Scientist: The target is a nucleotidyltransferase domain-containing protein from Bacillota: MDRTALLETVRRIALEHVRGTDVRVYLFGSWARGEERRSSDIDIGLWSSRPLSREWIASLRERFEESTVPRRVDVVDLTRVDPAFVQRVLKEGIQWSDSEIASKPPSGR

The starting nanobody, numbered sequentially like the target, is: QLQLVESGGGLVQAGGSMRLSCAASRNPENLIMGWHRQAPGKQRELVAKILGKWTFLADSVKGRFTISRDNTKNTVYLQMNSLKVEDTAVYYCAAFESRVEDEYWGQGTQVTVSS

In silico complex, binder last:
Amino acid sequence: MDRTALLETVRRIALEHVRGTDVRVYLFGSWARGEERRSSDIDIGLWSSRPLSREWIASLRERFEESTVPRRVDVVDLTRVDPAFVQRVLKEGIQWSDSEIASKPPSGR
Amino acid sequence: QLQLVESGGGLVQAGGSMRLSCAASRNPENLIMGWHRQAPGKQRELVAKILGKWTFLADSVKGRFTISRDNTKNTVYLQMNSLKVEDTAVYYCAAFESRVEDEYWGQGTQVTVSS
Repeated sequence: MDRTALLETVRRIALEHVRGTDVRVYLFGSWARGEERRSSDIDIGLWSSRPLSREWIASLRERFEESTVPRRVDVVDLTRVDPAFVQRVLKEGIQWSDSEIASKPPSGR
Repeated sequence: QLQLVESGGGLVQAGGSMRLSCAASRNPENLIMGWHRQAPGKQRELVAKILGKWTFLADSVKGRFTISRDNTKNTVYLQMNSLKVEDTAVYYCAAFESRVEDEYWGQGTQVTVSS
């Protein structure tokens, strides 16, 4: 599975999981910086203004384990980690979004 | 607010089949819907989950149970086949959103499997 197909598969699973919620999804770490090795874990951060359900998070991890993605996907609950780490993810990460799932686009885009 | 009502429980002989239903008071499409069970004197355990097209089944029931949904009826189903006495429990429908305060549970329905 090439890089583009791999990341798109991970993105699709994550966005389907958060559909209809206010949860933001970030790709961070080596894959977000373009510094990944072939064996690098894919780092995904979930952010919300309110605490996230541990059951909800666990279910996303299960979806990745059952998927065809040939890498460990490390799902981090950004609502439960150090604020400095959150700021780093927000600064260095790539926010994934699907305007059809999350909300209507702003007028003019 | 979400209300969950289970139905379909009762008495069944070992080897038999039973279908549980969980009706939700609003469209549960974007919720994790699931079934948990609790036998007397035991801890509650997860049986199955569904979110959109994704499903999960506990190892103890794989190959025997399936979970499905009908969003036009706001209903989730647990089809239980090849039932064993060890499947005897109160079965609870549950729904979870992304936030901790949005966890919902039904009152439960008794399933009794006789030998």

Colleague: The structures and binding effects here are model predictions, so experiments might show something different.

Scientist: Binder W54, in CDR2, lies against target S59, E62 and R63 and hydrogen-bonds to E66, while F96, in CDR3, touches target E55. After W54V and F96Y, is predicted binding more or less avid?

Colleague: Far less avid, with no reliable binding pose. Losing tryptophan's broad ring may matter, but the two swaps can't be separated here.

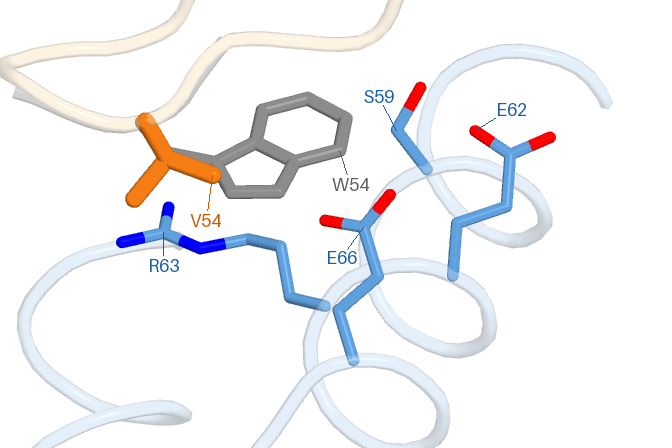
W54V is overlaid on the earlier pose, with the old side chain gray, the new one orange, and target S59, E62, R63 and E66 blue. These views use one predicted model apiece and draw its polar contacts as dashes; the discussion ignores those that don't recur across predictions.

Scientist: Binder T55 grazes target E66, and binder E97 grazes target S53 and W56. How does T55I with E97D stack up against the baseline, still our starting design?

Colleague: Roughly level in the predictions, so neither is kept. Both contacts remain marginal, which may explain the tolerance.

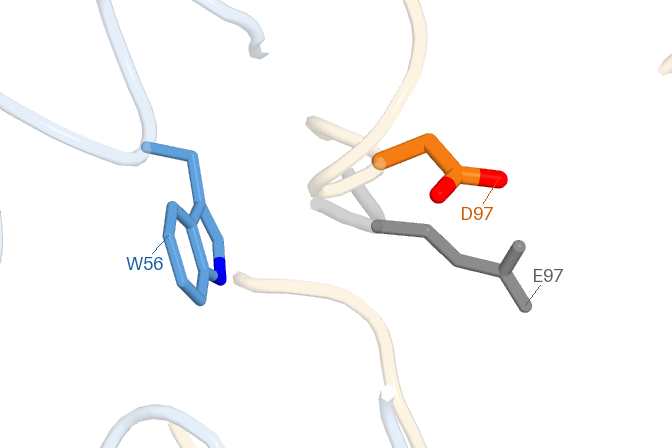
E97D is shown beside target W56.

Scientist: Binder I32, in CDR1, rests on target W56, while E103, in CDR3, has no consistent partner. Do I32D and E103D enhance modelled binding?

Colleague: No, it is greatly diminished, and no dependable pose emerges. A carboxylate probably suits that aromatic surface poorly, though E103D could contribute.

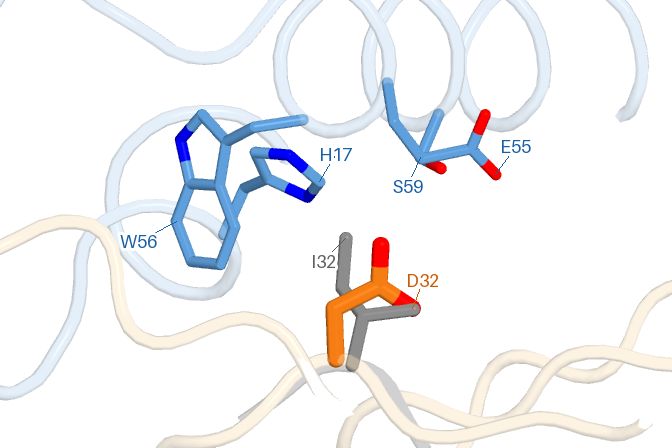
I32D is overlaid on the earlier pose near target H17 and W56.

Scientist: Binder V100, in CDR3, leans on target P51. In your view, does V100Y push predicted affinity up or down?

Colleague: Neither direction, it seems, so valine stays. Tyrosine keeps that packing and adds a backbone-to-backbone hydrogen bond to the same proline, without evident benefit.

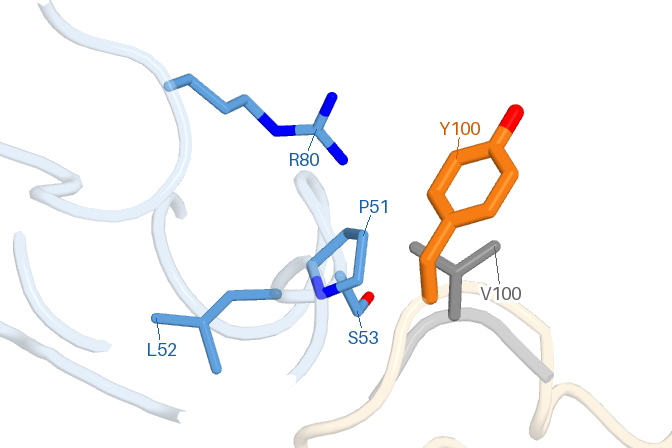
V100Y is shown with target P51, L52, S53 and R80.

Scientist: In CDR2, K49 forms salt bridges with target E55 and E62 and a hydrogen bond with S59, while binder F56 touches target E66. After K49N, T55D and F56V, should we expect tighter or looser binding?

Colleague: Much looser in the model, which can't place this candidate reliably. Removing a positive charge and adding a negative one plausibly works against these glutamates.

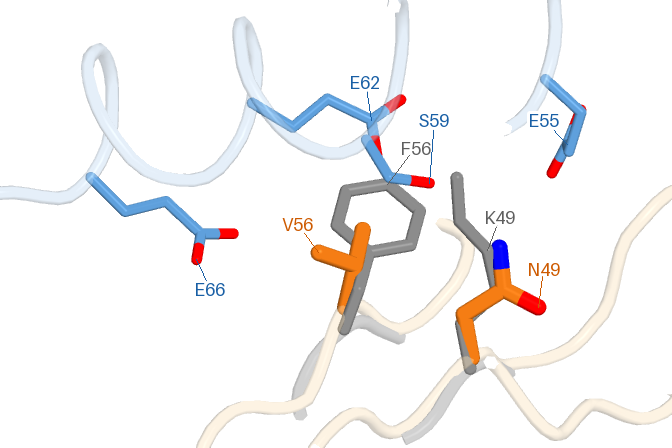
K49N and F56V are overlaid on the earlier pose near target E55, S59, E62 and E66.

Scientist: Binder F96 meets target E55, and binder E103 lacks a steady contact. How does F96I with E103Q compare with the baseline?

Colleague: It is predicted to be ahead and becomes the baseline. Binder I96 still touches target E55, which gains a hydrogen bond from binder Q103 but loses its salt bridge with binder K49. Removing a nearby negative charge may help, as may isoleucine's fit.

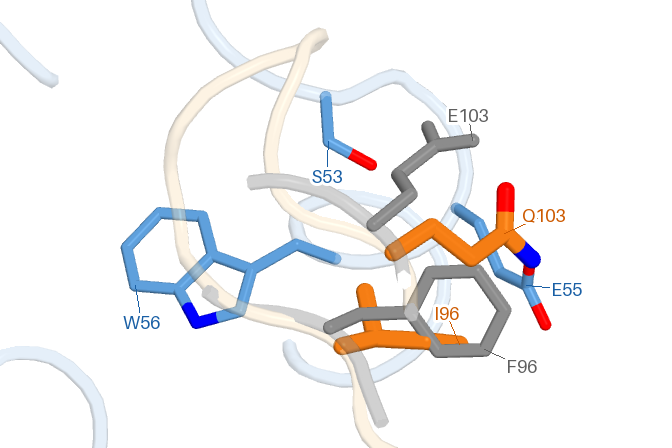
F96I and E103Q are shown with target S53, E55 and W56.

Scientist: Binder N30, in CDR1, touches target G20, binder F56 now grazes target E62 and E66, and R99, in CDR3, lies against target R50. Is binding enhanced by N30T, F56Q and R99G?

Colleague: Yes, computed binding improves, and all three carry forward. T30 keeps the target G20 contact, Q56 hydrogen-bonds to both glutamates, and G99 brushes target P51. Binder E101 gains salt bridges with target R54 and R80 and a hydrogen bond to the R54 backbone, while binder V100 loses its packing. Relieving repulsion between the two arginines is one plausible contribution.

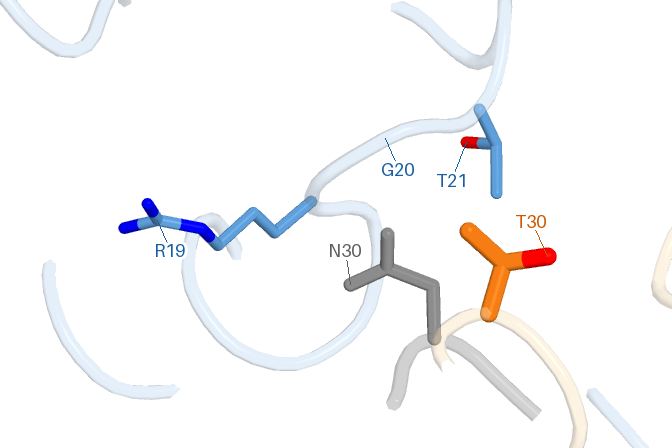
N30T is shown with target R19, G20 and T21.

Scientist: Binder W54 still covers target S59 and R63 and bonds to E66. Would you expect W54V alone to move affinity up or down?

Colleague: Sharply down in the prediction, with no trustworthy pose. This isolates the tryptophan's importance. Valine probably can't span that stretch of helix, and it lacks the ring NH that donates a hydrogen bond.

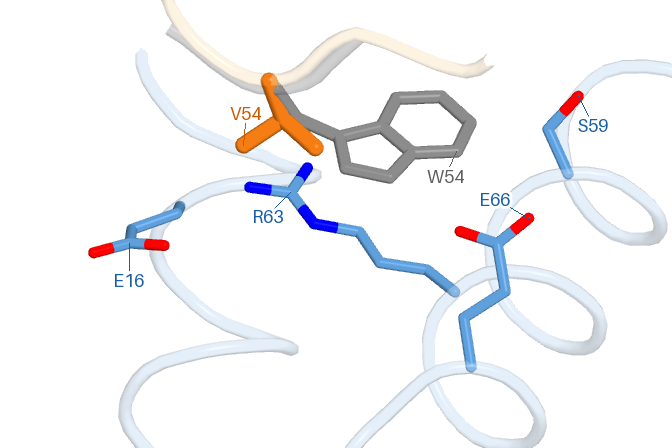
W54V is overlaid on the earlier pose near target S59, R63 and E66.

Scientist: Binder T30 and L51 rest on target G20 and H17 respectively, and binder E97 skims target S53 and W56. After T30I, L51I and E97A, does the nanobody bind more or less avidly?

Colleague: Far less avidly, the model suggests, and its placement is uncertain. Even leucine to isoleucine moves a branch point and could spoil a close fit, but no single swap can be blamed.

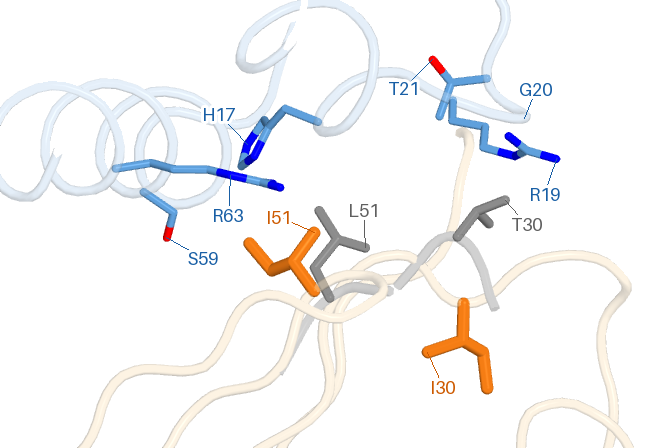
L51I and T30I are overlaid on the earlier pose near target H17 and G20.

Scientist: Binder T30 touches target G20, and binder I96 touches target E55 and W56. Binder S98 also meets that tryptophan and pairs backbones with target S53. Where does a candidate with T30V, I96Q and S98A stand?

Colleague: Far behind the baseline on predicted binding, with no settled pose. Polar glutamine may suit the tryptophan less well, or the two lost hydroxyls may have supported the loops.

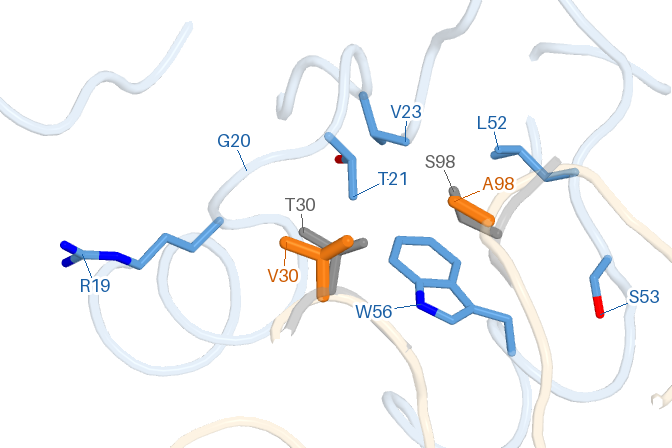
S98A and T30V are overlaid on the earlier pose near target G20, S53 and W56.

Scientist: Binder Q56 hydrogen-bonds to target E62 and E66. Does Q56F enhance binding?

Colleague: Yes, it is predicted to, and it joins the baseline. Phenylalanine only brushes target E66, while binder G99 gains a backbone hydrogen bond to target R50. The local contacts don't explain the gain. It does suggest that the earlier three-swap improvement came from N30T, R99G or both.

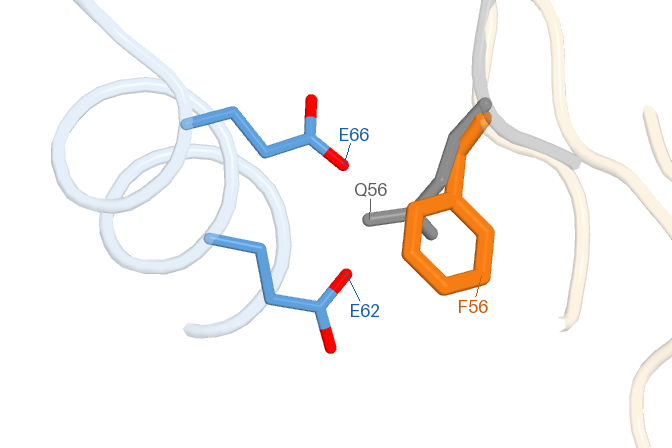
Q56F is shown with target E62 and E66.

Scientist: Binder G99 now has that backbone bond to target R50. What's your reading of G99Y, affinity up or down?

Colleague: Predicted affinity is well down, even though tyrosine lies against target D22, R50 and L52 and hydrogen-bonds to D22's side chain and backbone. The bond to target R50 is gone, and the loop may need glycine's small size or flexibility more than extra contacts.

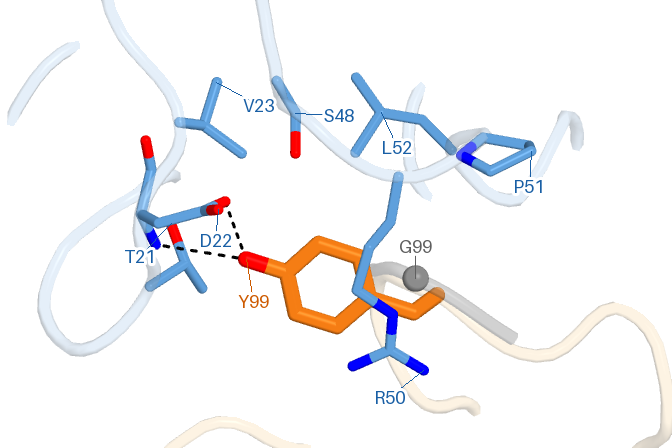
G99Y is shown with target D22, R50 and L52.

Scientist: Binder T30 meets target G20, binder W54 meets target S59, R63 and E66, and binder G99 meets target R50. After T30N, W54V and G99R, is binding more or less avid?

Colleague: Much less avid by prediction, with no clear pose. W54V alone was already very costly, so this says little about the other two swaps.

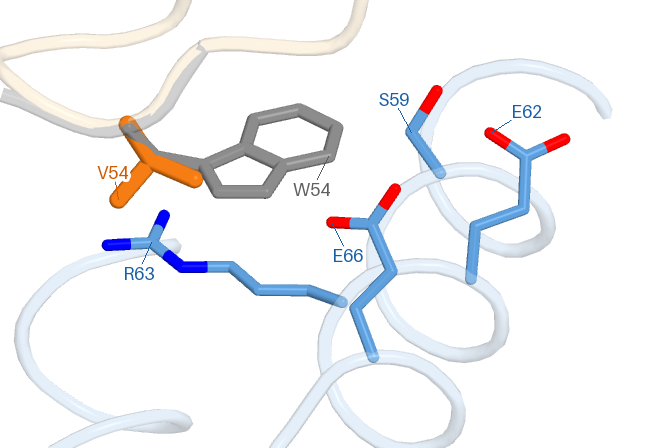
W54V is overlaid on the earlier pose near target S59, E62, R63 and E66.

Scientist: W54N replaces that same ring against target S59, R63 and E66. How does it stack up against the baseline?

Colleague: Far behind in the model, and without a convincing pose. Asparagine can donate a hydrogen bond too, but probably lacks the reach and packing surface.

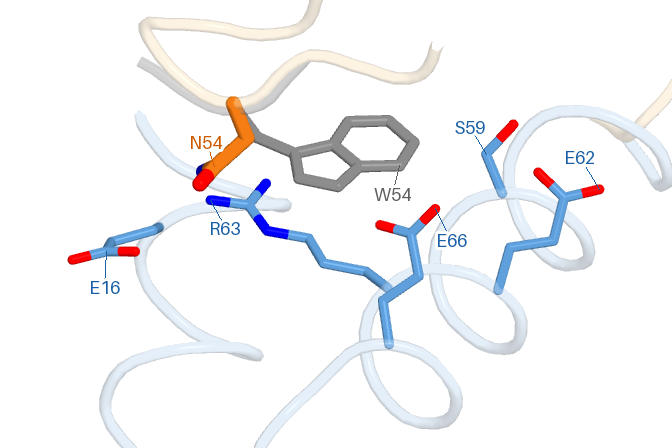
W54N is overlaid on the earlier pose near target S59, R63 and E66.

Scientist: Binder W54 holds those same contacts, binder F56 skims target E66, and binder I96 rests on target E55 and W56. Do W54R, F56R and I96K strengthen binding?

Colleague: No, modelled binding is severely weakened, and the pose is unresolved. Positive charges near the target's glutamates apparently can't make up for the lost aromatic and nonpolar packing.

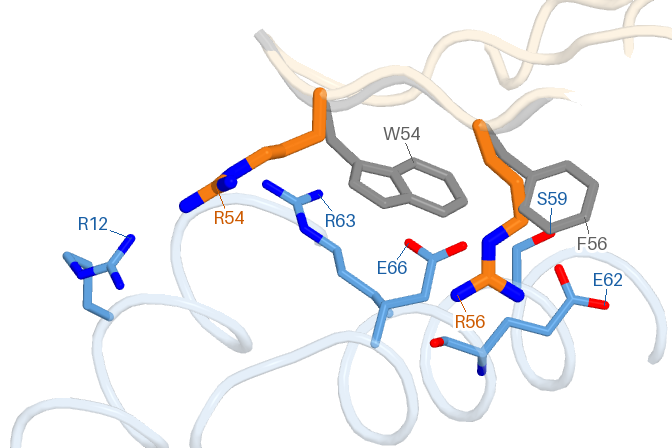
W54R and F56R are overlaid on the earlier pose near target E62, R63 and E66.

Scientist: Binder I32 and L51 sit against target W56 and H17 respectively, and binder T55 grazes target E66. Do you think I32L, L51N and T55R raise or lower affinity?

Colleague: They lower predicted affinity substantially. L32 touches target W56 and S59, N51 hydrogen-bonds to target R63, and R55 stays peripheral. The packing on target H17 disappears, as do the hydrogen bonds from binder K49 and G99, so the swaps may shift the wider interface.

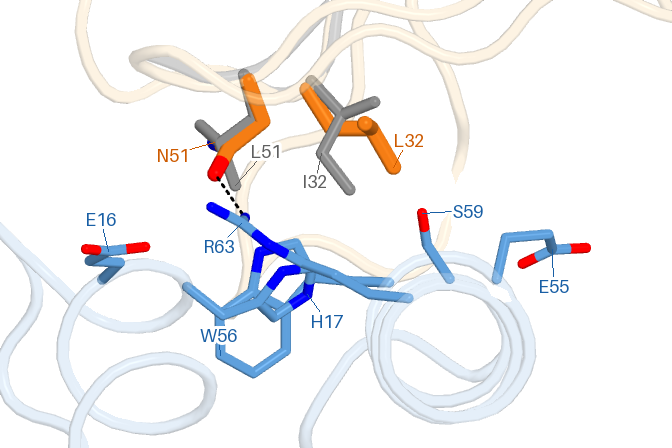
I32L and L51N are shown with target H17, W56, S59 and R63.

Scientist: Which candidate is best overall?

Colleague: The one carrying N30T, F96I, R99G and E103Q, which has a confidently modelled interface and is predicted to bind far better than the start: QLQLVESGGGLVQAGGSMRLSCAASRNPETLIMGWHRQAPGKQRELVAKILGKWTFLADSVKGRFTISRDNTKNTVYLQMNSLKVEDTAVYYCAAIESGVEDQYWGQGTQVTVSS

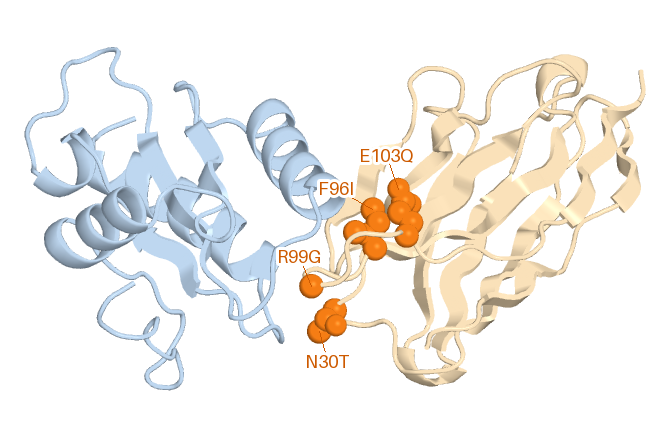
The final complex shows the target in pale blue and the binder in pale orange, with side chains that differ from the start as orange spheres.

Scientist: What does this target want from a binder?

Colleague: The predictions most clearly favor tryptophan at binder position 54, against target S59, R63 and E66. Single swaps also favor glycine over tyrosine at binder 99, beside target R50, and phenylalanine over glutamine at binder 56.

The other preferences rest on grouped swaps and modelled contacts. Nonpolar I32 and I96 cover target W56, L51 covers target H17, and small, polar T30 meets target G20. Binder K49 and E101 supply opposite charges to target E62 and R54, binder S98 pairs backbones with target S53, and a neutral residue may be preferable at binder 103.

The predictions argue against shrinking binder W54, putting charged or polar groups at the nonpolar contacts, making CDR2 more acidic, or assuming that extra hydrogen bonds mean tighter binding.